The target is the tRNA threonylcarbamoyladenosine biosynthesis protein TsaE, from Bacteria candidate phyla: MNMEKIFIIEKVEDLSKIVDFILSMKISSPLIFLYGNLGAGKTEFVRSFSKNFGIENVSSPTFNIVHRYENDKVKITHIDLYRITTLSHFLELDPYQLFEDSNFTFIEWPEILEQLDLKDYNLIKIFIEIVDEKRKVKILC

The starting design is a 66-residue minibinder: SELDAVFDLFDRLFGIRPGSAADEFRRVEVERFGGDPEEIAAYLQRRIDDRLENSPLFRRRLAALQ

Modelled complex:
């Protein structure tokens, strides 16, 4: 991990600045871990990101665990691990196939995956925190 | 043992760190197969073989483990 960047975002629509920053790094097939409390803006970030590629109908995958979005430009996998309490349950999703078949993989509530050695993947960690009605967004790569 | 060796290979290829929740995973697999070490080892080996067949990344991981 060799980079840290912090943004202060006052409005949800300003998330596009962070999307642009991430895309400018040109990281191949990143795994993007989204940390933050309920309501912090994790799904909204994925929606803003996906909109950059013309994908409009992003919804929270909390119930279905995995949502996949695809067009002629991109394959995006969006995973929400809020309800996944064991590594065994996660591994039954065949997640490595999902990572390897995707241009971008977003993972909400990624804490259980910190038990895995993911050194062969390009990992981006994004921490979203609400402070004084603004969002502080920290990006580690 | 042969079962221990297969678990070790599985953990290394799937990136499971020692002292993680992987102990719960191992216990579930033991319970699922009634503690039969040959059935457990065969199950784990089939999962390994499937990933190796379908993933260049896992094939590189295997080569790196020696």
């Amino acid at each position: 991990m060799n980079m840290e960047k912090i943004f202060i975002i006052e409005k949800v629509e300003d998330l596009s600045k962070i999307v642009d920053f991430i895309l400018s790094m040109k990281i191949s097939s990143p795994l993007i871990f989204l940390y933050g409390n309920l309501g912090a803006g994790k799904t909204e970030f994925v929606r803003s990101f996906s909109k950059n590629f013309g994908i409009e109908n992003v919804s929270s995958p909390t119930f279905n665990i995995v949502h996949r979005y695809e067009n002629d430009k991109v394959k995006i996998t969006h995973i929400d691990l809020y309800r996944i309490t064991t590594l065994s349950h996660f591994l039954e999703l065949d997640p490595y196939q999902l990572f390897e078949d995707s241009n971008f993989t977003f993972i909400e509530w990624p804490e259980i995956l910190e038990q895995l050695d993911l050194k062969d993947y390009n990992l981006i960690k994004i921490f979203i925190e609400i402070v004084d009605e603004k969002r502080k967004v920290k990006i580690l790569c | 043992s042969e079962l221990d060796a297969v678990f070790d290979l599985f953990d290394r290829l799937f990136g499971i760190r020692p002292g993680s929740a992987a102990d719960e995973f191992r216990r579930v697999e033991v319970e699922r197969f009634g503690g039969d070490p040959e059935e457990i080892a065969a199950y784990l080996q089939r999962r390994i073989d499937d990933r190796l067949e379908n993933s260049p990344l896992f094939r590189r991981r295997l080569a790196a483990l020696q």

The site spans target residues 86 to 121, so all lower numbers belong to the binder. It mixes hydrophobic side chains (Leu87, Leu91, Tyr96, Tyr121) with acids (Glu92, Asp94, Glu100, Asp120), which initially form salt bridges with binder arginines 47, 51 and 61. All structures and binding effects here are computed, not measured.

What happens on changing valine 28 to glutamate in helix 2 and arginine 51 to asparagine in helix 3?

Prediction: Affinity is much higher, and this variant becomes the current lead. Val28 has no stable partner, whereas Glu28 touches target Thr86 and hydrogen-bonds to the Ser88 backbone. Asn51 gives up salt bridges to Asp94 and Glu100 but keeps a hydrogen bond to Gln97. Either replacement could account for the gain.

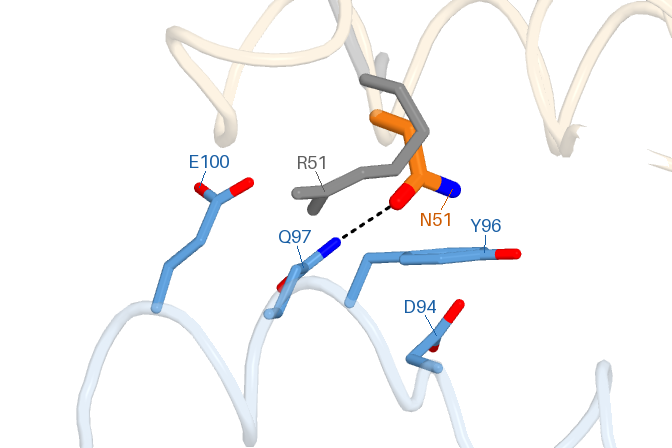
Arginine 51 (gray) to asparagine (orange), with target Asp94, Tyr96, Gln97 and Glu100 in blue. In every panel, a dashed line is a polar contact in that particular model; the description keeps to bonds found in a majority of the models.

What about arginine 17 to lysine in the first loop, with aspartate 50 to arginine in helix 3?

Prediction: The pair is beneficial and is carried forward. Lys17 retains most of arginine's contacts along target residues 114 to 116. Position 50 turns from a like charge beside Asp94 into its salt-bridge partner, a plausible contribution that this variant does not isolate.

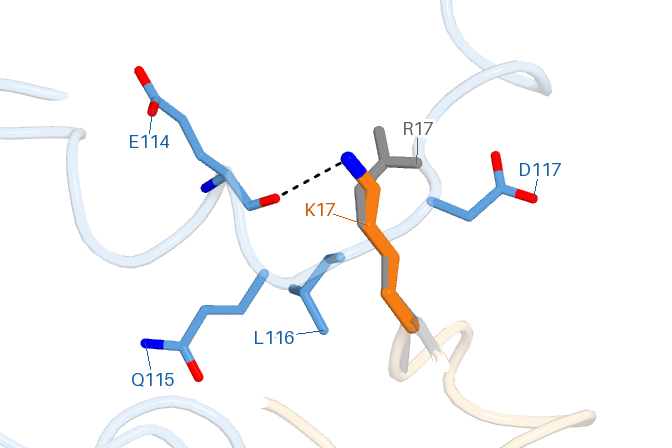
Arginine 17 to lysine, beside target Glu114, Gln115, Leu116 and Asp117.

How does the binder respond to arginine 50 to alanine, plus arginine 61 to tyrosine in helix 4?

Prediction: This is strongly deleterious. The arginines that pair with target Asp94 and Asp120 both disappear, which may remove important attraction. The variant cannot be placed reliably, so its contacts are unknown.

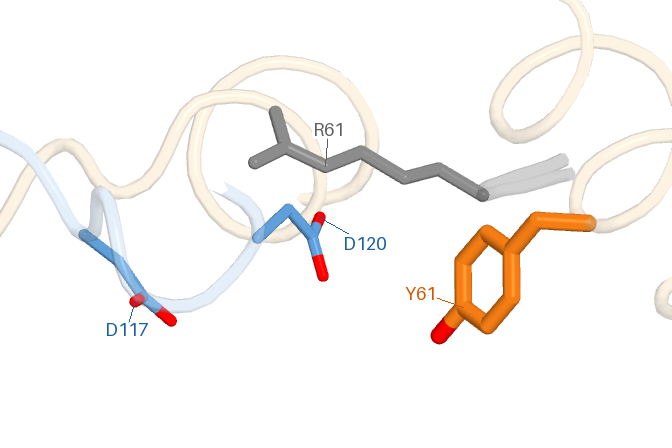
Arginine 61 to tyrosine, overlaid on the earlier pose near target Asp117 and Asp120.

Suppose we change phenylalanine 25 to tyrosine in helix 2, and arginine 50 to phenylalanine?

Prediction: Affinity is far lower than the current lead's. Tyr25 adds a hydrogen bond to target Glu92, and Phe50 trades the Asp94 salt bridge for packing against His89, Glu92 and Leu93. The binder shifts and Glu28 loses Ser88, suggesting that the new contacts displace a better arrangement.

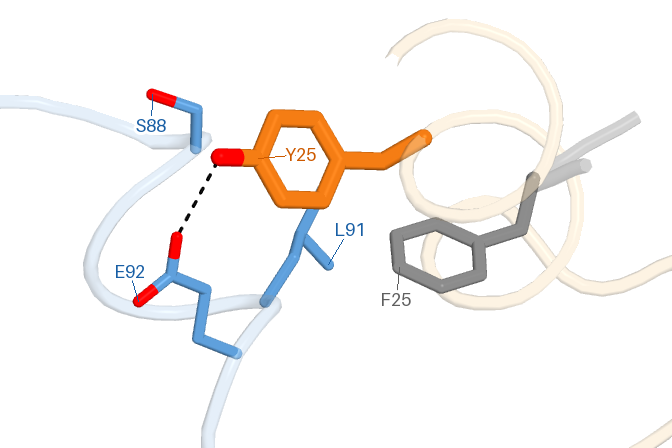
Phenylalanine 25 to tyrosine near target Ser88, Leu91 and Glu92, with the old binder overlaid on the new pose.

What follows from leucine 57 to alanine and arginine 61 to leucine, both in helix 4?

Prediction: Together they are strongly deleterious. In the current lead, Leu57 rests against target Asp120 and Tyr121, while Arg61 bonds to Asp120 and the Asp117 backbone. Alanine offers less packing surface and leucine cannot make those bonds, but without a trustworthy pose this explanation is tentative.

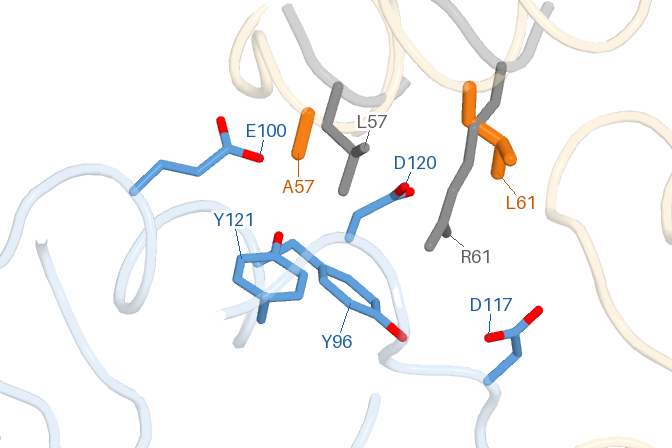
Leucine 57 to alanine and arginine 61 to leucine, overlaid on the earlier pose near target Asp117, Asp120 and Tyr121.

What does arginine 47 to glutamate do in helix 3?

Prediction: Affinity falls sharply. Arg47 bonds to target Glu92 and the Leu91 backbone, whereas Glu47 holds no lasting contact, and binder Arg32 and Tyr43 also lose hydrogen bonds. The acidic surface probably repels the new carboxylate.

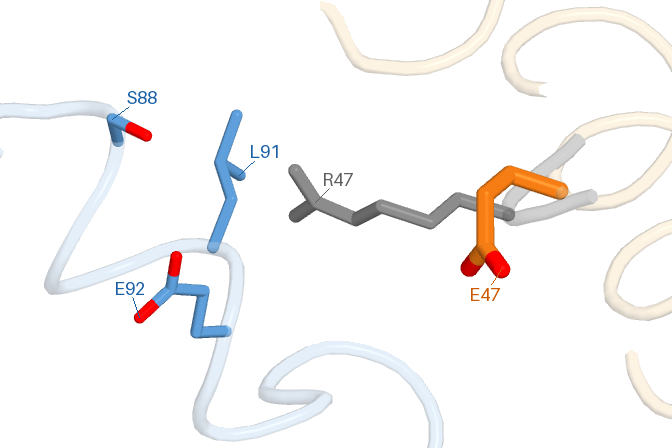
Arginine 47 to glutamate, with target Ser88, Leu91 and Glu92.

And proline 37 to alanine, in the same helix?

Prediction: The replacement is neutral and is not kept. Neither residue engages the target steadily, which probably explains the indifference, although Arg61 loses its hydrogen bond to Asp117.

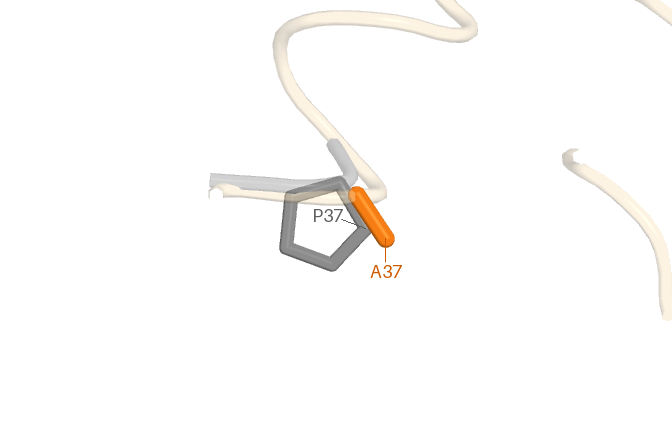
Proline 37 to alanine, with no target residue close enough to draw.

How does glutamate 29 to isoleucine fare in helix 2?

Prediction: Affinity is about the same, so the current lead stands. A hydrogen bond to target Ser88 gives way to a glancing contact. Neighboring Glu28 gains hydrogen bonds to Thr86 and Ser88, perhaps compensating.

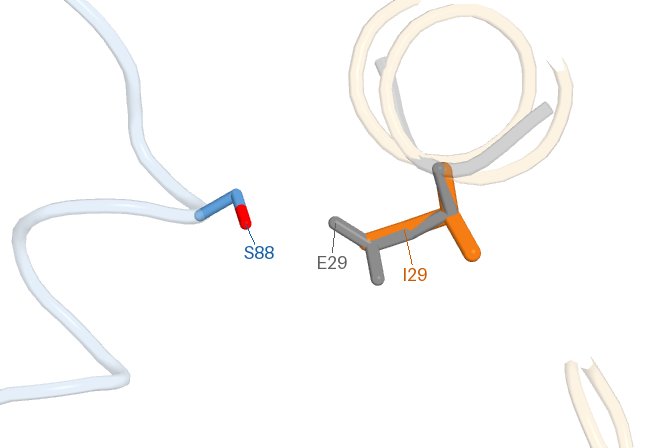
Glutamate 29 to isoleucine, beside target Ser88.

What if that helix takes phenylalanine 25 to valine and glutamate 28 to isoleucine?

Prediction: The combination is deleterious. Position 25 moves its packing from target Ser88 to Leu87. Ile28 still touches Thr86 and Ser88, but its side chain cannot hydrogen-bond, and Arg32 loses its bond to Ser88 too. A poorer polar fit there may be the cost.

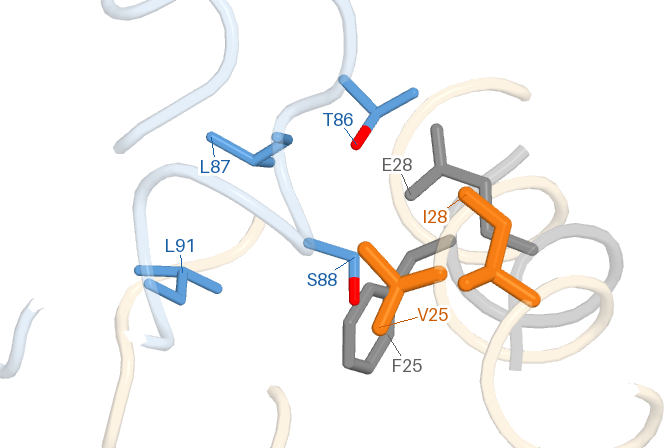
Glutamate 28 to isoleucine and phenylalanine 25 to valine, with target Thr86, Leu87, Ser88 and Leu91.

What comes of phenylalanine 10 to tyrosine in helix 1, with isoleucine 16 to leucine in the following loop?

Prediction: Affinity is lower. Tyr10 still meets target Leu91, and Leu16 keeps Leu87 while adding Leu116. Arg47 switches from Glu92 to Asp94. These contacts do not readily explain the loss.

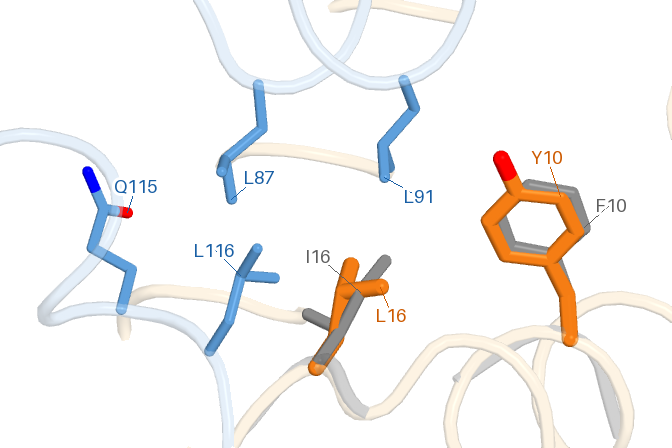
Isoleucine 16 to leucine and phenylalanine 10 to tyrosine, near target Leu87, Leu91 and Leu116.

What about serine 20 to glutamate in helix 2, with phenylalanine 58 to valine in helix 4?

Prediction: This is beneficial, and the variant becomes the current lead. Position 20 has no regular partner before or after, and Val58 only grazes target Tyr96, where phenylalanine packed. The benefit may be indirect, since Arg47, Arg50 and Asn51 all gain contacts with Asp94.

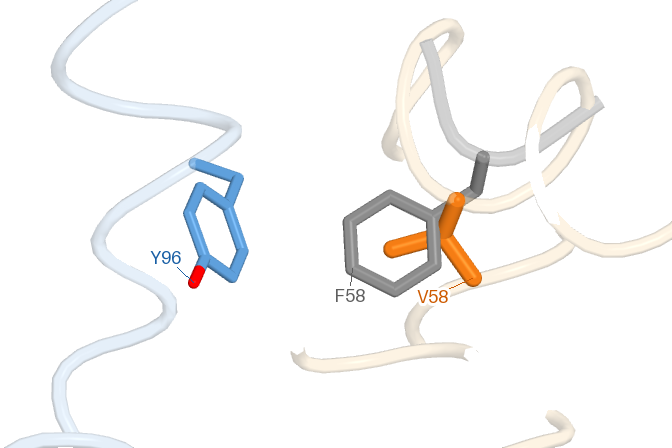
Phenylalanine 58 to valine, beside target Tyr96.

Where do isoleucine 16 to tyrosine and glutamate 29 to threonine take us?

Prediction: Affinity is lower. Tyr16 keeps target Leu87 and Leu91, but binder Phe10 and Phe14 lose Leu91, perhaps crowded out by the larger ring. Thr29 also drops the hydrogen bond to Ser88.

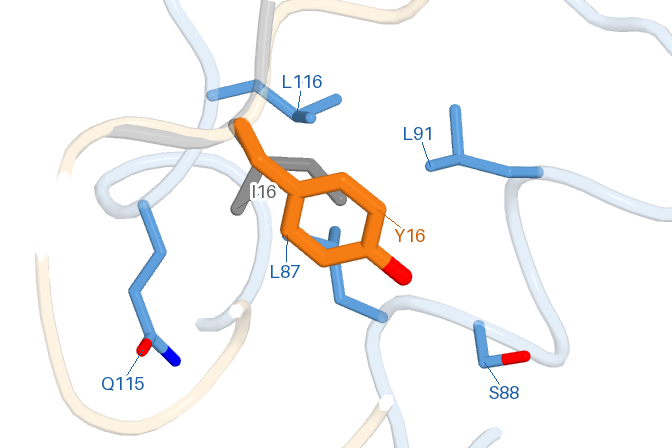
Isoleucine 16 to tyrosine, near target Leu87, Leu91 and Leu116.

How do glutamate 28 to tyrosine and arginine 61 to glutamate compare with the current lead?

Prediction: They are strongly deleterious. Tyr28 keeps target Thr86 and adds Ser88, but Glu61 loses the bonds to Asp117 and Asp120. Charge reversal near these acids is a likely cause, though Tyr28 may contribute.

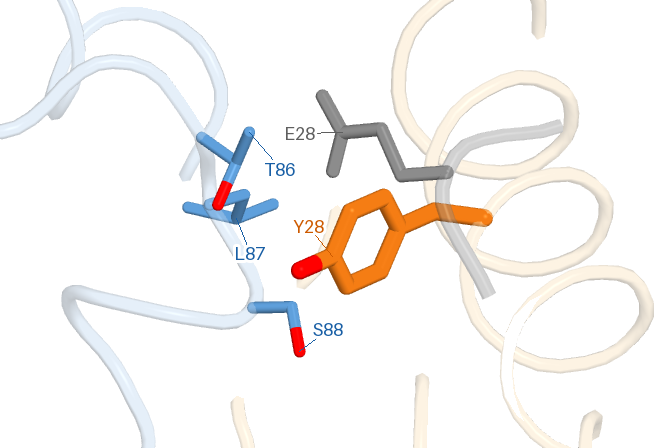
Glutamate 28 to tyrosine, with target Thr86, Leu87 and Ser88.

What is the effect of asparagine 51 to lysine?

Prediction: Affinity is much lower. The hydrogen bond to target Asp94 becomes a salt bridge, but Arg47 loses its own bridge and Arg50 its packing there. Another long, positive side chain may compete for the same acid.

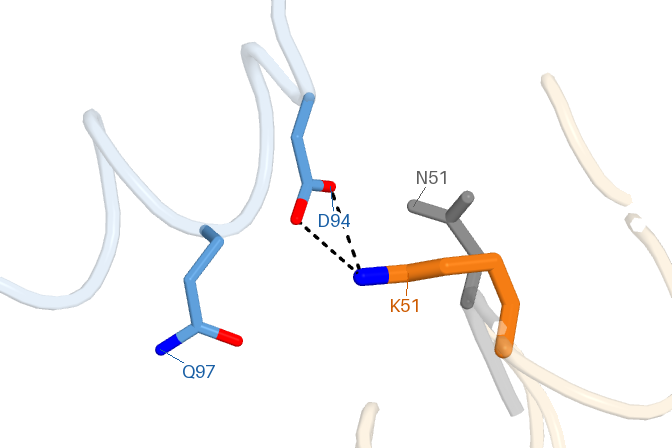
Asparagine 51 to lysine, with target Asp94 and Gln97.

And arginine 47 to methionine?

Prediction: The replacement is beneficial and joins the current lead. Met47 gives up the bonds to target Asp94 and the Leu91 backbone, and lies against Leu91 and Glu92, while Tyr43 gains a hydrogen bond to Ser88. Uncharged packing apparently suits this position, with Arg50 still available for Asp94.

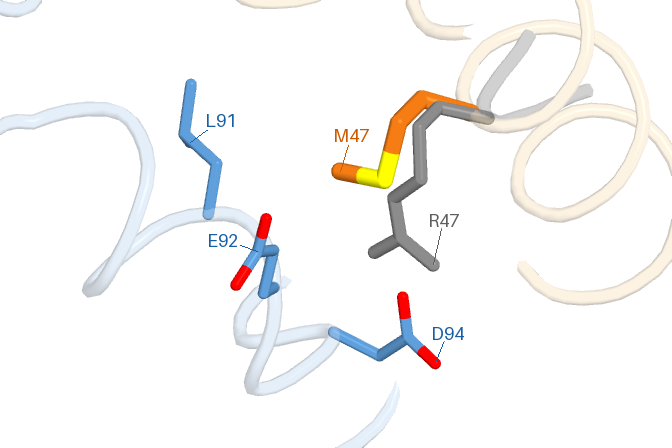
Arginine 47 to methionine, with target Leu91, Glu92 and Asp94.

What happens with arginine 50 to glutamate?

Prediction: Affinity is lower. The salt bridge and packing with target Asp94 vanish, as does Asn51's hydrogen bond to it, consistent with repulsion between the two acids.

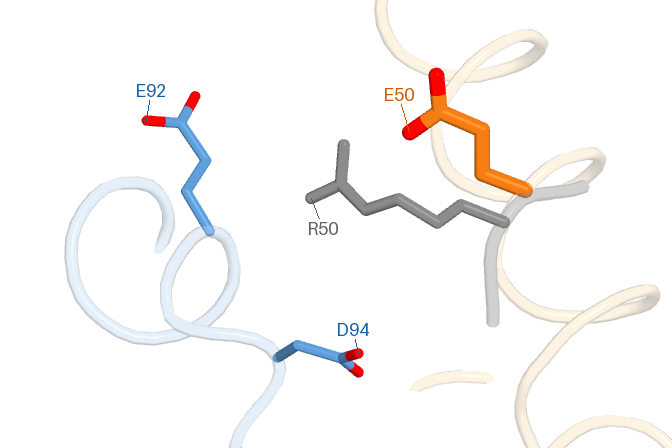
Arginine 50 to glutamate, with target Glu92 and Asp94.

The best design overall carries Lys17, Glu20, Glu28, Met47, Arg50, Asn51 and Val58, and its predicted affinity is much higher than the starting design's: SELDAVFDLFDRLFGIKPGEAADEFRREEVERFGGDPEEIAAYLQRMIDRNLENSPLVRRRLAALQ

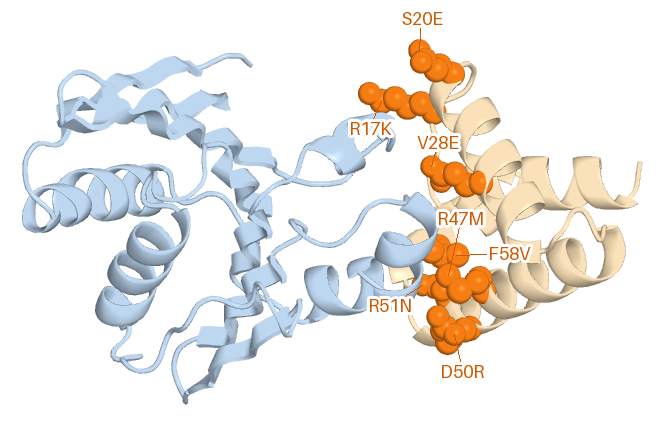
The final complex, with the target pale blue, the binder pale orange and side chains that differ from the start as orange spheres.

What, then, does this target want? The predictions favor carefully placed positive charge, with binder Arg50 facing target Asp94 and Arg61 facing Asp120, although position 61 is only ever changed alongside another. Single replacements support arginine over glutamate at 50, a small neutral amide over lysine at 51, and flexible, hydrophobic methionine over either charged residue tried at 47.

Around these, the favored design keeps hydrophobic Phe10, Phe14 and Ile16 over target Leu87 and Leu91, and Leu57 against Tyr96 and Tyr121. Gly15 and Lys17 hydrogen-bond to the target backbone, while polar Glu28, Glu29, Arg32 and Tyr43 cover the patch formed by Thr86, Ser88 and Glu92.

The predictions disfavor acids at 47 and 50, lysine at 51, and every tested pair that removes Arg61. They also suggest that a new contact is worth little if it dislodges its neighbors.